# Mutating a minibinder against a Cro/Cl family transcriptional regulator

The target is a Cro/Cl family transcriptional regulator.

Target sequence: MDLKTYLAAERGRLVALSRAIDAHASDVSRWASGERPVPIPFGLPIERETGGQVTRLEMFSPLVIKRVWPELAEAKEGA

Starting binder sequence: SPVTDDEINAALMEVQREFFRRYIGDSDDEDEMDDFFAALATGEAFETEEELEEFLDALAEAIRRLRRRAAQ

Predicted starting complex, target first:
Amino acid sequence: MDLKTYLAAERGRLVALSRAIDAHASDVSRWASGERPVPIPFGLPIERETGGQVTRLEMFSPLVIKRVWPELAEAKEGA
Amino acid sequence: SPVTDDEINAALMEVQREFFRRYIGDSDDEDEMDDFFAALATGEAFETEEELEEFLDALAEAIRRLRRRAAQ
């Protein structure tokens, strides 16, 4: 699911996620609204803290995935 | 001991801070930094494919260095 949908699903998710990934809640809100794309360093922390509901494959282009997380690109190809 | 997600995140963040200093300069403005980091993620910060590839290679190298440490 996208980040906006994830945050809207329950109250307190914005604060909880922002604290868990060490980011400002205002930044997370901007990423969720689409005002700004998710920065690459936050991809894995977001995926992990959302329990895989918001994924790096969803947040980033195949080129970014291939270079930063090649193990993820290999799994995608095998699918 | 395996490399943690926090260590990976810190290494990726350091690369982005280095590129911020290179492209923007020395600034404490968190909003300007976050805007630039977003532009890095989409490639909008770069005029050429070679600049984008340099950035992605720097990220990959940072992760490889961490994983090499864990393999020792």

All structures here are computer models, and every effect on binding is predicted from those models rather than measured.

## Round 1: M13K and A38I

What happens when the starting binder receives M13K and A38I together?

The pair is predicted to impair binding. Beforehand, M13 in binder helix 1 rests against target P41 and F42, while A38 in helix 2 meets target P37. The mutant cannot be placed reliably on the target, so its contacts are unknown. Lysine may bring an unwelcome charge to a nonpolar patch, and isoleucine may be too bulky, but the two effects cannot be separated. Neither mutation is kept.

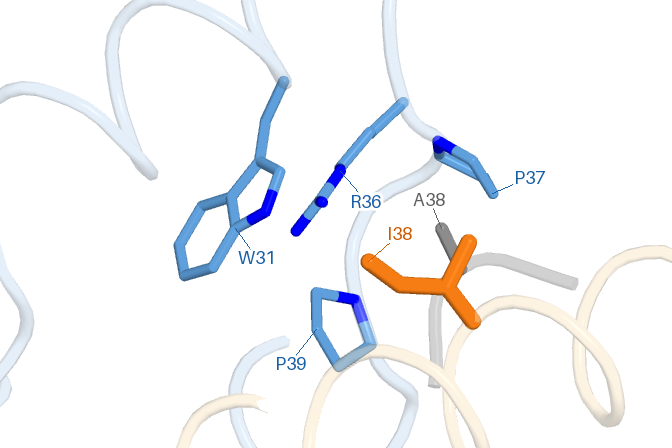
Binder mutation A38I, with the old side chain in gray, the new one in orange, and target W31, R36, P37 and P39 in blue. Dashes in these pictures mark polar contacts in a single prediction; the text counts only contacts that most of the models share.

## Round 2: D31E

Does it matter if D31E lengthens an acidic side chain in binder helix 2?

Predicted binding is essentially unchanged. D31 forms a salt bridge with target R30, whereas E31 only grazes target R36. Keeping a negative charge near these arginines may be enough to offset the loss of that particular pairing. The starting sequence remains the best design so far.

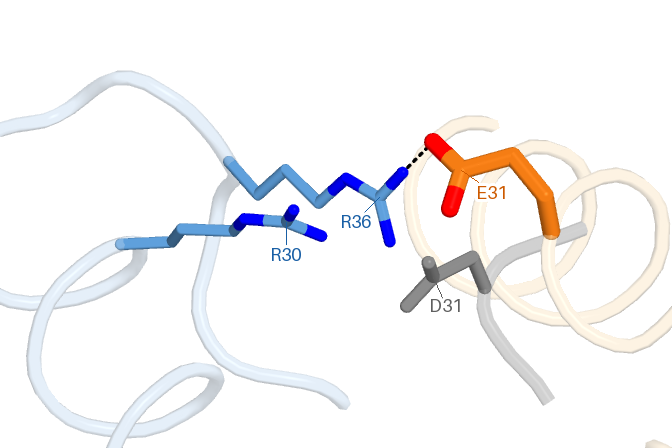
Binder mutation D31E beside target R30 and R36.

## Round 3: I63N

How does the binder fare with I63N in helix 3?

It comes out behind in the prediction, so I63 stays. The isoleucine makes a hydrophobic contact with target V68, while the asparagine variant yields no dependable model of the complex. A polar amide may be a poor partner for valine, or it may weaken the packing among the binder's own helices.

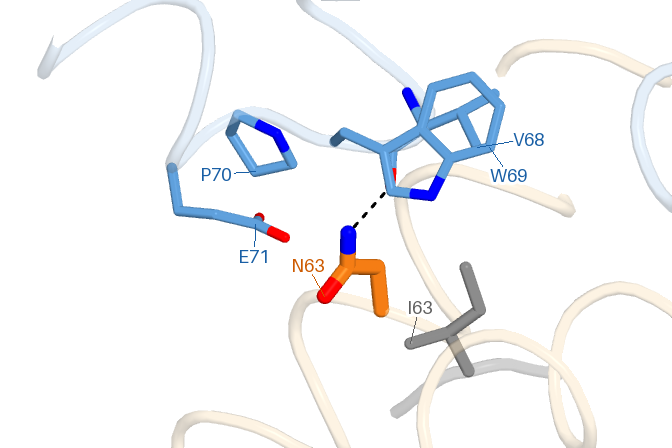
Binder mutation I63N with target V68, W69, P70 and E71.

## Round 4: D57L

What follows when D57L exchanges an acid in binder helix 3 for a hydrophobic residue?

The exchange is predicted to be tolerated, with no clear gain. D57 pairs with the positive charge of target R67, and L57 finds no consistent partner on the target. That salt bridge therefore seems dispensable, perhaps because binder E53 also pairs with R67 in the starting design. D57 is retained.

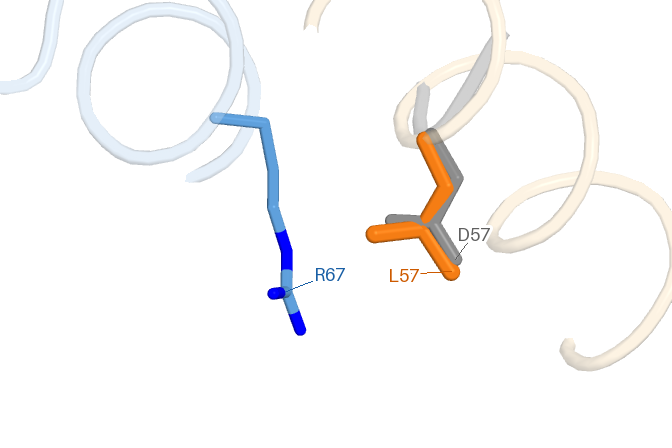
Binder mutation D57L next to target R67.

## Round 5: D34M

What is the effect of D34M, which removes a negative charge from binder helix 2?

The predicted effect is positive. D34 sits close to target D27, where the like charges should repel each other, whereas M34 lies against target F42. The flexible, nonpolar methionine probably helps both by relieving the repulsion and by covering part of an aromatic ring. The D34M variant becomes the best design so far.

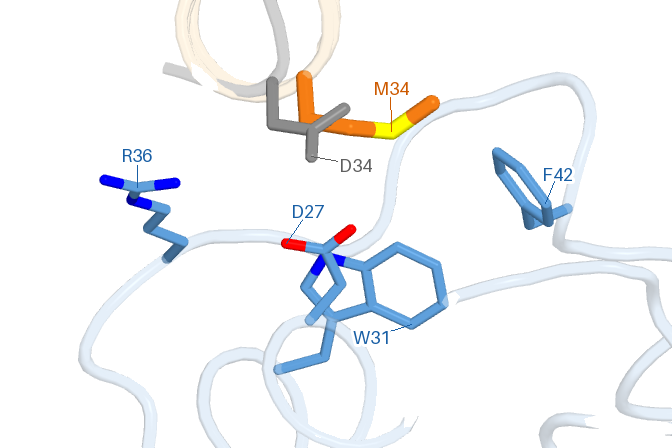
Binder mutation D34M among target D27, W31, R36 and F42.

## Round 6: A38S

Does adding a hydroxyl group to binder helix 2 through A38S make a difference?

Yes, it is predicted to improve binding. Like alanine, serine sits against target P37, but it also forms a hydrogen bond to that residue's backbone. P37 lies in a loop, where backbone carbonyls are often free to accept such a bond, and serine appears to supply one without needing much more room. A38S is carried forward with D34M.

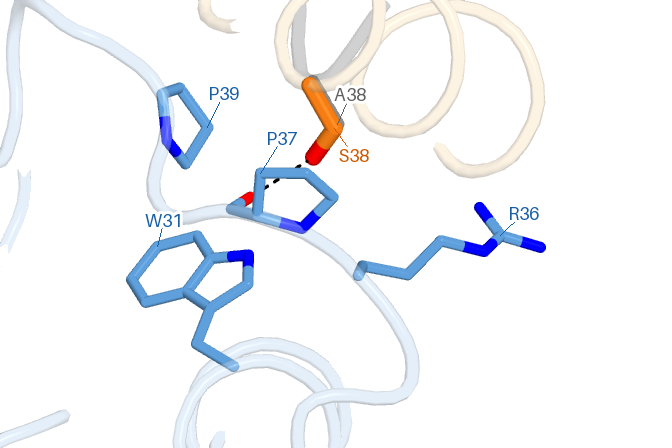
Binder mutation A38S with target W31, R36, P37 and P39.

## Round 7: Q16W and S38F

How does the design respond to two aromatic residues, introduced by Q16W and S38F?

It comes out far behind in the prediction. In the best design so far, Q16 of binder helix 1 touches target P41, and binder S38 hydrogen-bonds to the backbone of target P37. The double mutant has no trustworthy bound arrangement to inspect. Phenylalanine cannot make serine's hydrogen bond, and either ring might crowd the target's prolines, but neither mutation can be blamed individually. Both are dropped.

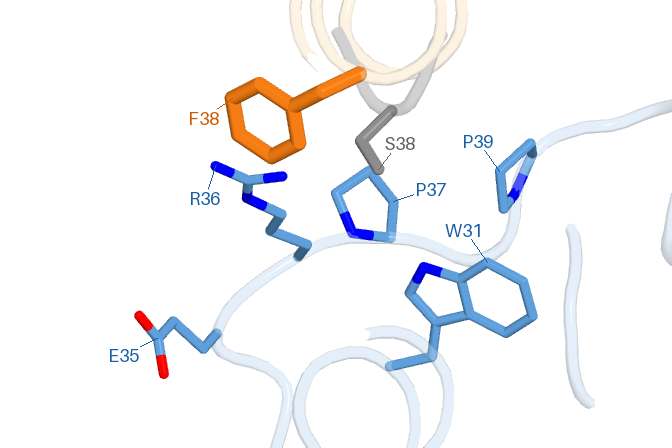
Binder mutation S38F with target W31, E35, R36, P37 and P39.

## Round 8: D57P

What does D57P do in binder helix 3?

It is predicted to be severely damaging and is not kept. The salt bridge from D57 to target R67 gives way to a glancing contact. Leucine also gives up that bridge in round 4 at no evident cost, so the likelier cause is the backbone: proline lacks the amide hydrogen that a helix needs and may distort this one.

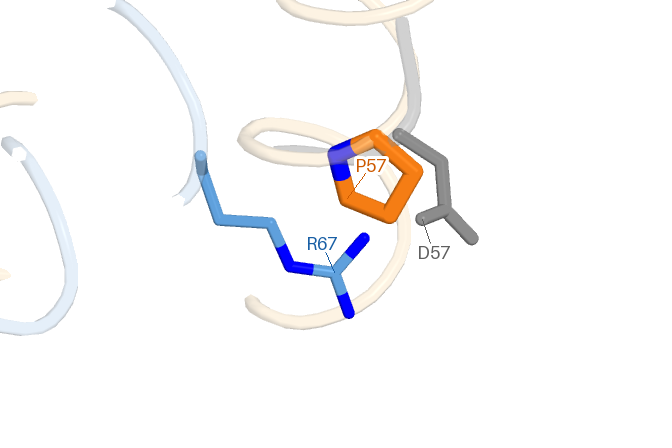
Binder mutation D57P near target R67.

## Round 9: D6E

Is the interface sensitive to D6E in binder helix 1?

The predicted effect is neutral. In the best design so far, D6 makes a salt bridge with target R48, while the longer E6 has no lasting contact with the target. This ion pair seems to contribute little, as is common when water competes for the charges. The binder keeps D6.

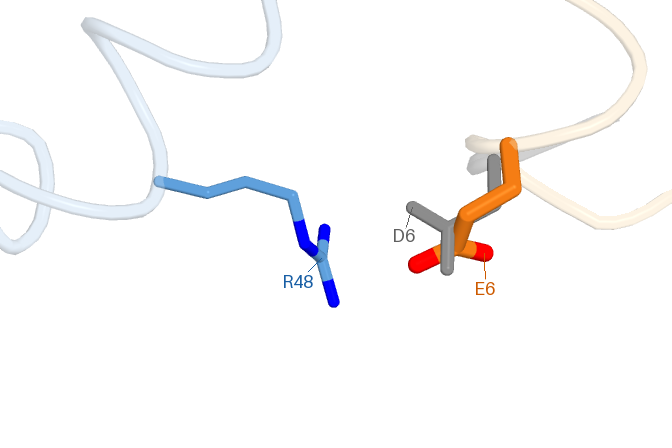
Binder mutation D6E alongside target R48.

## Round 10: Q16N

What comes of shortening an amide side chain in binder helix 1 with Q16N?

The mutation is predicted to be advantageous. Both glutamine and asparagine lie against target P41, so the contacts do not explain the gain. One possibility is that the shorter side chain gives up less freedom of movement on binding. Q16N joins D34M and A38S in the best design so far.

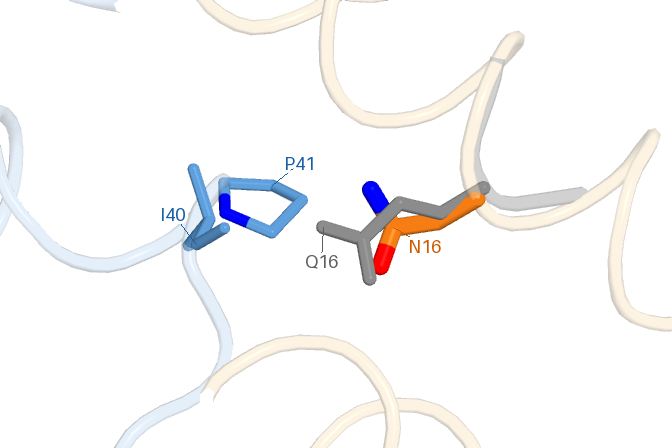
Binder mutation Q16N with target I40 and P41.

## Round 11: F55I

How does F55I, a swap between hydrophobic residues in binder helix 3, turn out?

Its predicted effect is negative. F55 reaches target I40, but the smaller I55 makes no persistent contact with the target. Elsewhere, binder L56 picks up target V64, and binder D31 loses a salt bridge it has with target R36 in the best design so far. Hydrophobic character alone seems insufficient here without the reach of the ring, and F55 stays.

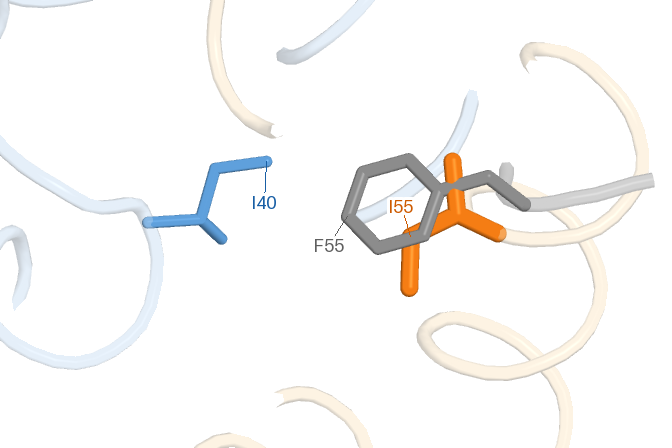
Binder mutation F55I beside target I40.

## Round 12: A41R

What happens when A41R places a long, charged side chain in binder helix 2?

It is predicted to impair binding greatly. A41 simply rests on target I40. The arginine touches target P37, I40 and F60 and hydrogen-bonds to the backbone of target V38 and M59. More contacts need not mean a better fit: forcing a large, charged group into a mostly nonpolar site may cost more than those bonds return. A41 is retained.

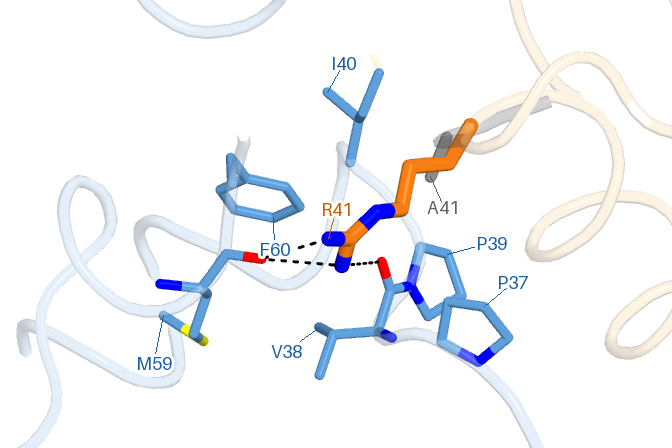
Binder mutation A41R among target P37, V38, P39, I40, M59 and F60.

## Round 13: L59A

Does trimming a side chain in binder helix 3 with L59A change the prediction?

Hardly at all, as the two designs come out about level. L59 contacts target I40 and V68, whereas A59 merely brushes V68. Binder L12 gains a contact with target I40, which may make up for some of the lost packing. With no clear gain, the design keeps L59.

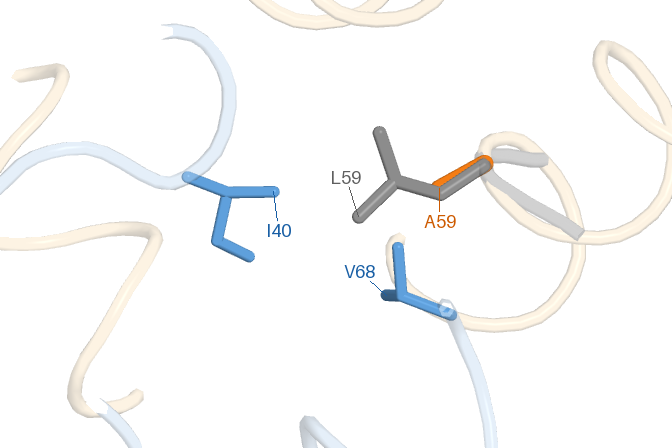
Binder mutation L59A with target I40 and V68.

## Round 14: D35A and L52F

What is the combined result of D35A in binder helix 2 and L52F in helix 3?

The pair comes out ahead in the prediction, and both mutations enter the best design so far. A35 gives up the aspartate's salt bridge and most of its contact with target R36, while F52 settles against target L63, which leucine scarcely reaches.

Packing also shifts elsewhere. Binder M34, E53 and L56 gain contacts with target W31, R67 and V64, respectively, and binder I63 loses its contact with target V68. The added packing plausibly outweighs the losses, but neither mutation is tested alone, so the gain belongs to the pair.

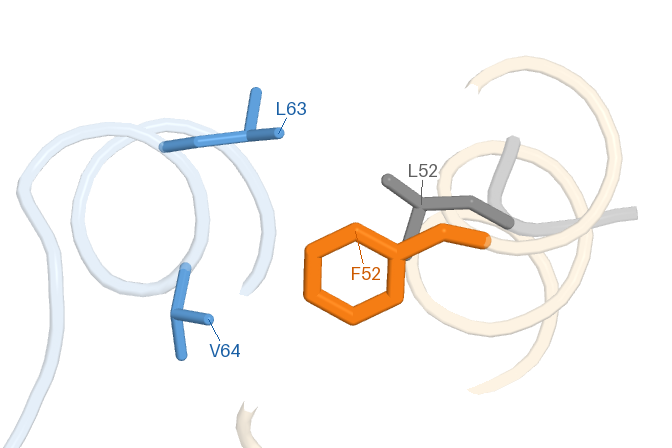
Binder mutation L52F next to target L63 and V64.

## Round 15: S38W

How does binder helix 2 respond to S38W?

The predicted effect is strongly negative. Tryptophan spreads over target R30, R36, P37 and P39, but serine's hydrogen bond to the P37 backbone disappears. Binder D31 also loses its salt bridges to target R30 and R36. It no longer sits near the like charge of target D27, and binder L56 gains a contact with target V68, yet these changes apparently cannot compensate. The large ring probably disrupts the close fit along the target loop, and S38 stays.

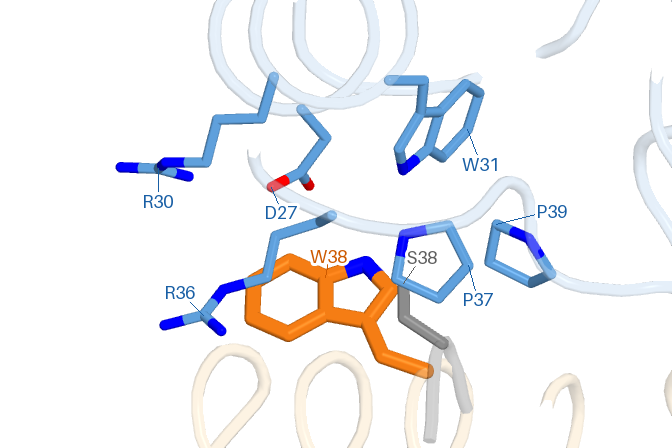
Binder mutation S38W among target D27, R30, W31, R36, P37 and P39.

## Round 16: M13A and S38A

Where does the binder stand with two alanines, from M13A and S38A?

It falls behind in the prediction, and neither mutation is kept. A13 still touches target P41 but loses methionine's contact with target F42. A38 stays against target P37 without the hydrogen bond. Round 6 favors serine over alanine here, so S38A probably explains at least part of the decline, while the share due to M13A is unknown.

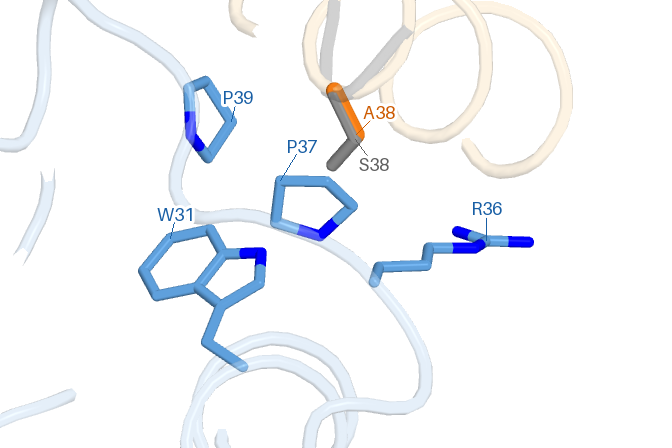
Binder mutation S38A with target W31, R36, P37 and P39.

## The resulting design

The best design overall comes from round 14 and carries Q16N, D34M, D35A, A38S and L52F. It is predicted to bind far better than the starting design, and its interface is modelled with confidence.

Final binder sequence: SPVTDDEINAALMEVNREFFRRYIGDSDDEDEMMAFFSALATGEAFETEEEFEEFLDALAEAIRRLRRRAAQ

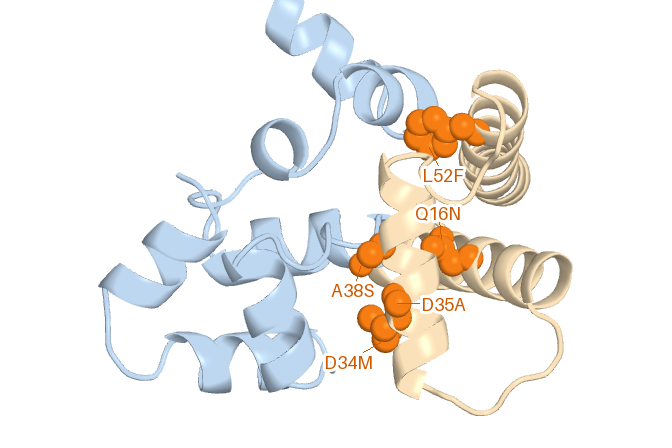
The whole final complex, with the target in pale blue, the binder in pale orange and the side chains that differ from the start as orange spheres.

## What this target wants from a binder

The predictions favor close, mostly nonpolar packing along the target stretch from P37 to F42. Binder L12, M13 and N16 meet target P41, binder F37 covers target P39, and binder A41, F55 and L59 gather around target I40. Among the binder residues compared, a short amide is preferred at 16, methionine over an acid at 34, and an aromatic ring at 55. Small residues suit binder positions 38 and 41, with serine at 38 adding a hydrogen bond to the target backbone.

Binder F52 and L56 cover a second patch around target L63 and V64, although phenylalanine at 52 is supported only in combination with alanine at 35. Binder D5, D31, E53 and D57 pair with target arginines, but individual salt bridges can be expendable, as binder positions 6 and 57 suggest. Binder position 59 also tolerates a smaller side chain.

The predictions argue most strongly against tryptophan at binder position 38, arginine at 41 and proline at 57. They also disfavor isoleucine at 55 and asparagine at 63. Replacing M13 or enlarging residue 16 looks risky too, though that evidence comes only from paired mutations.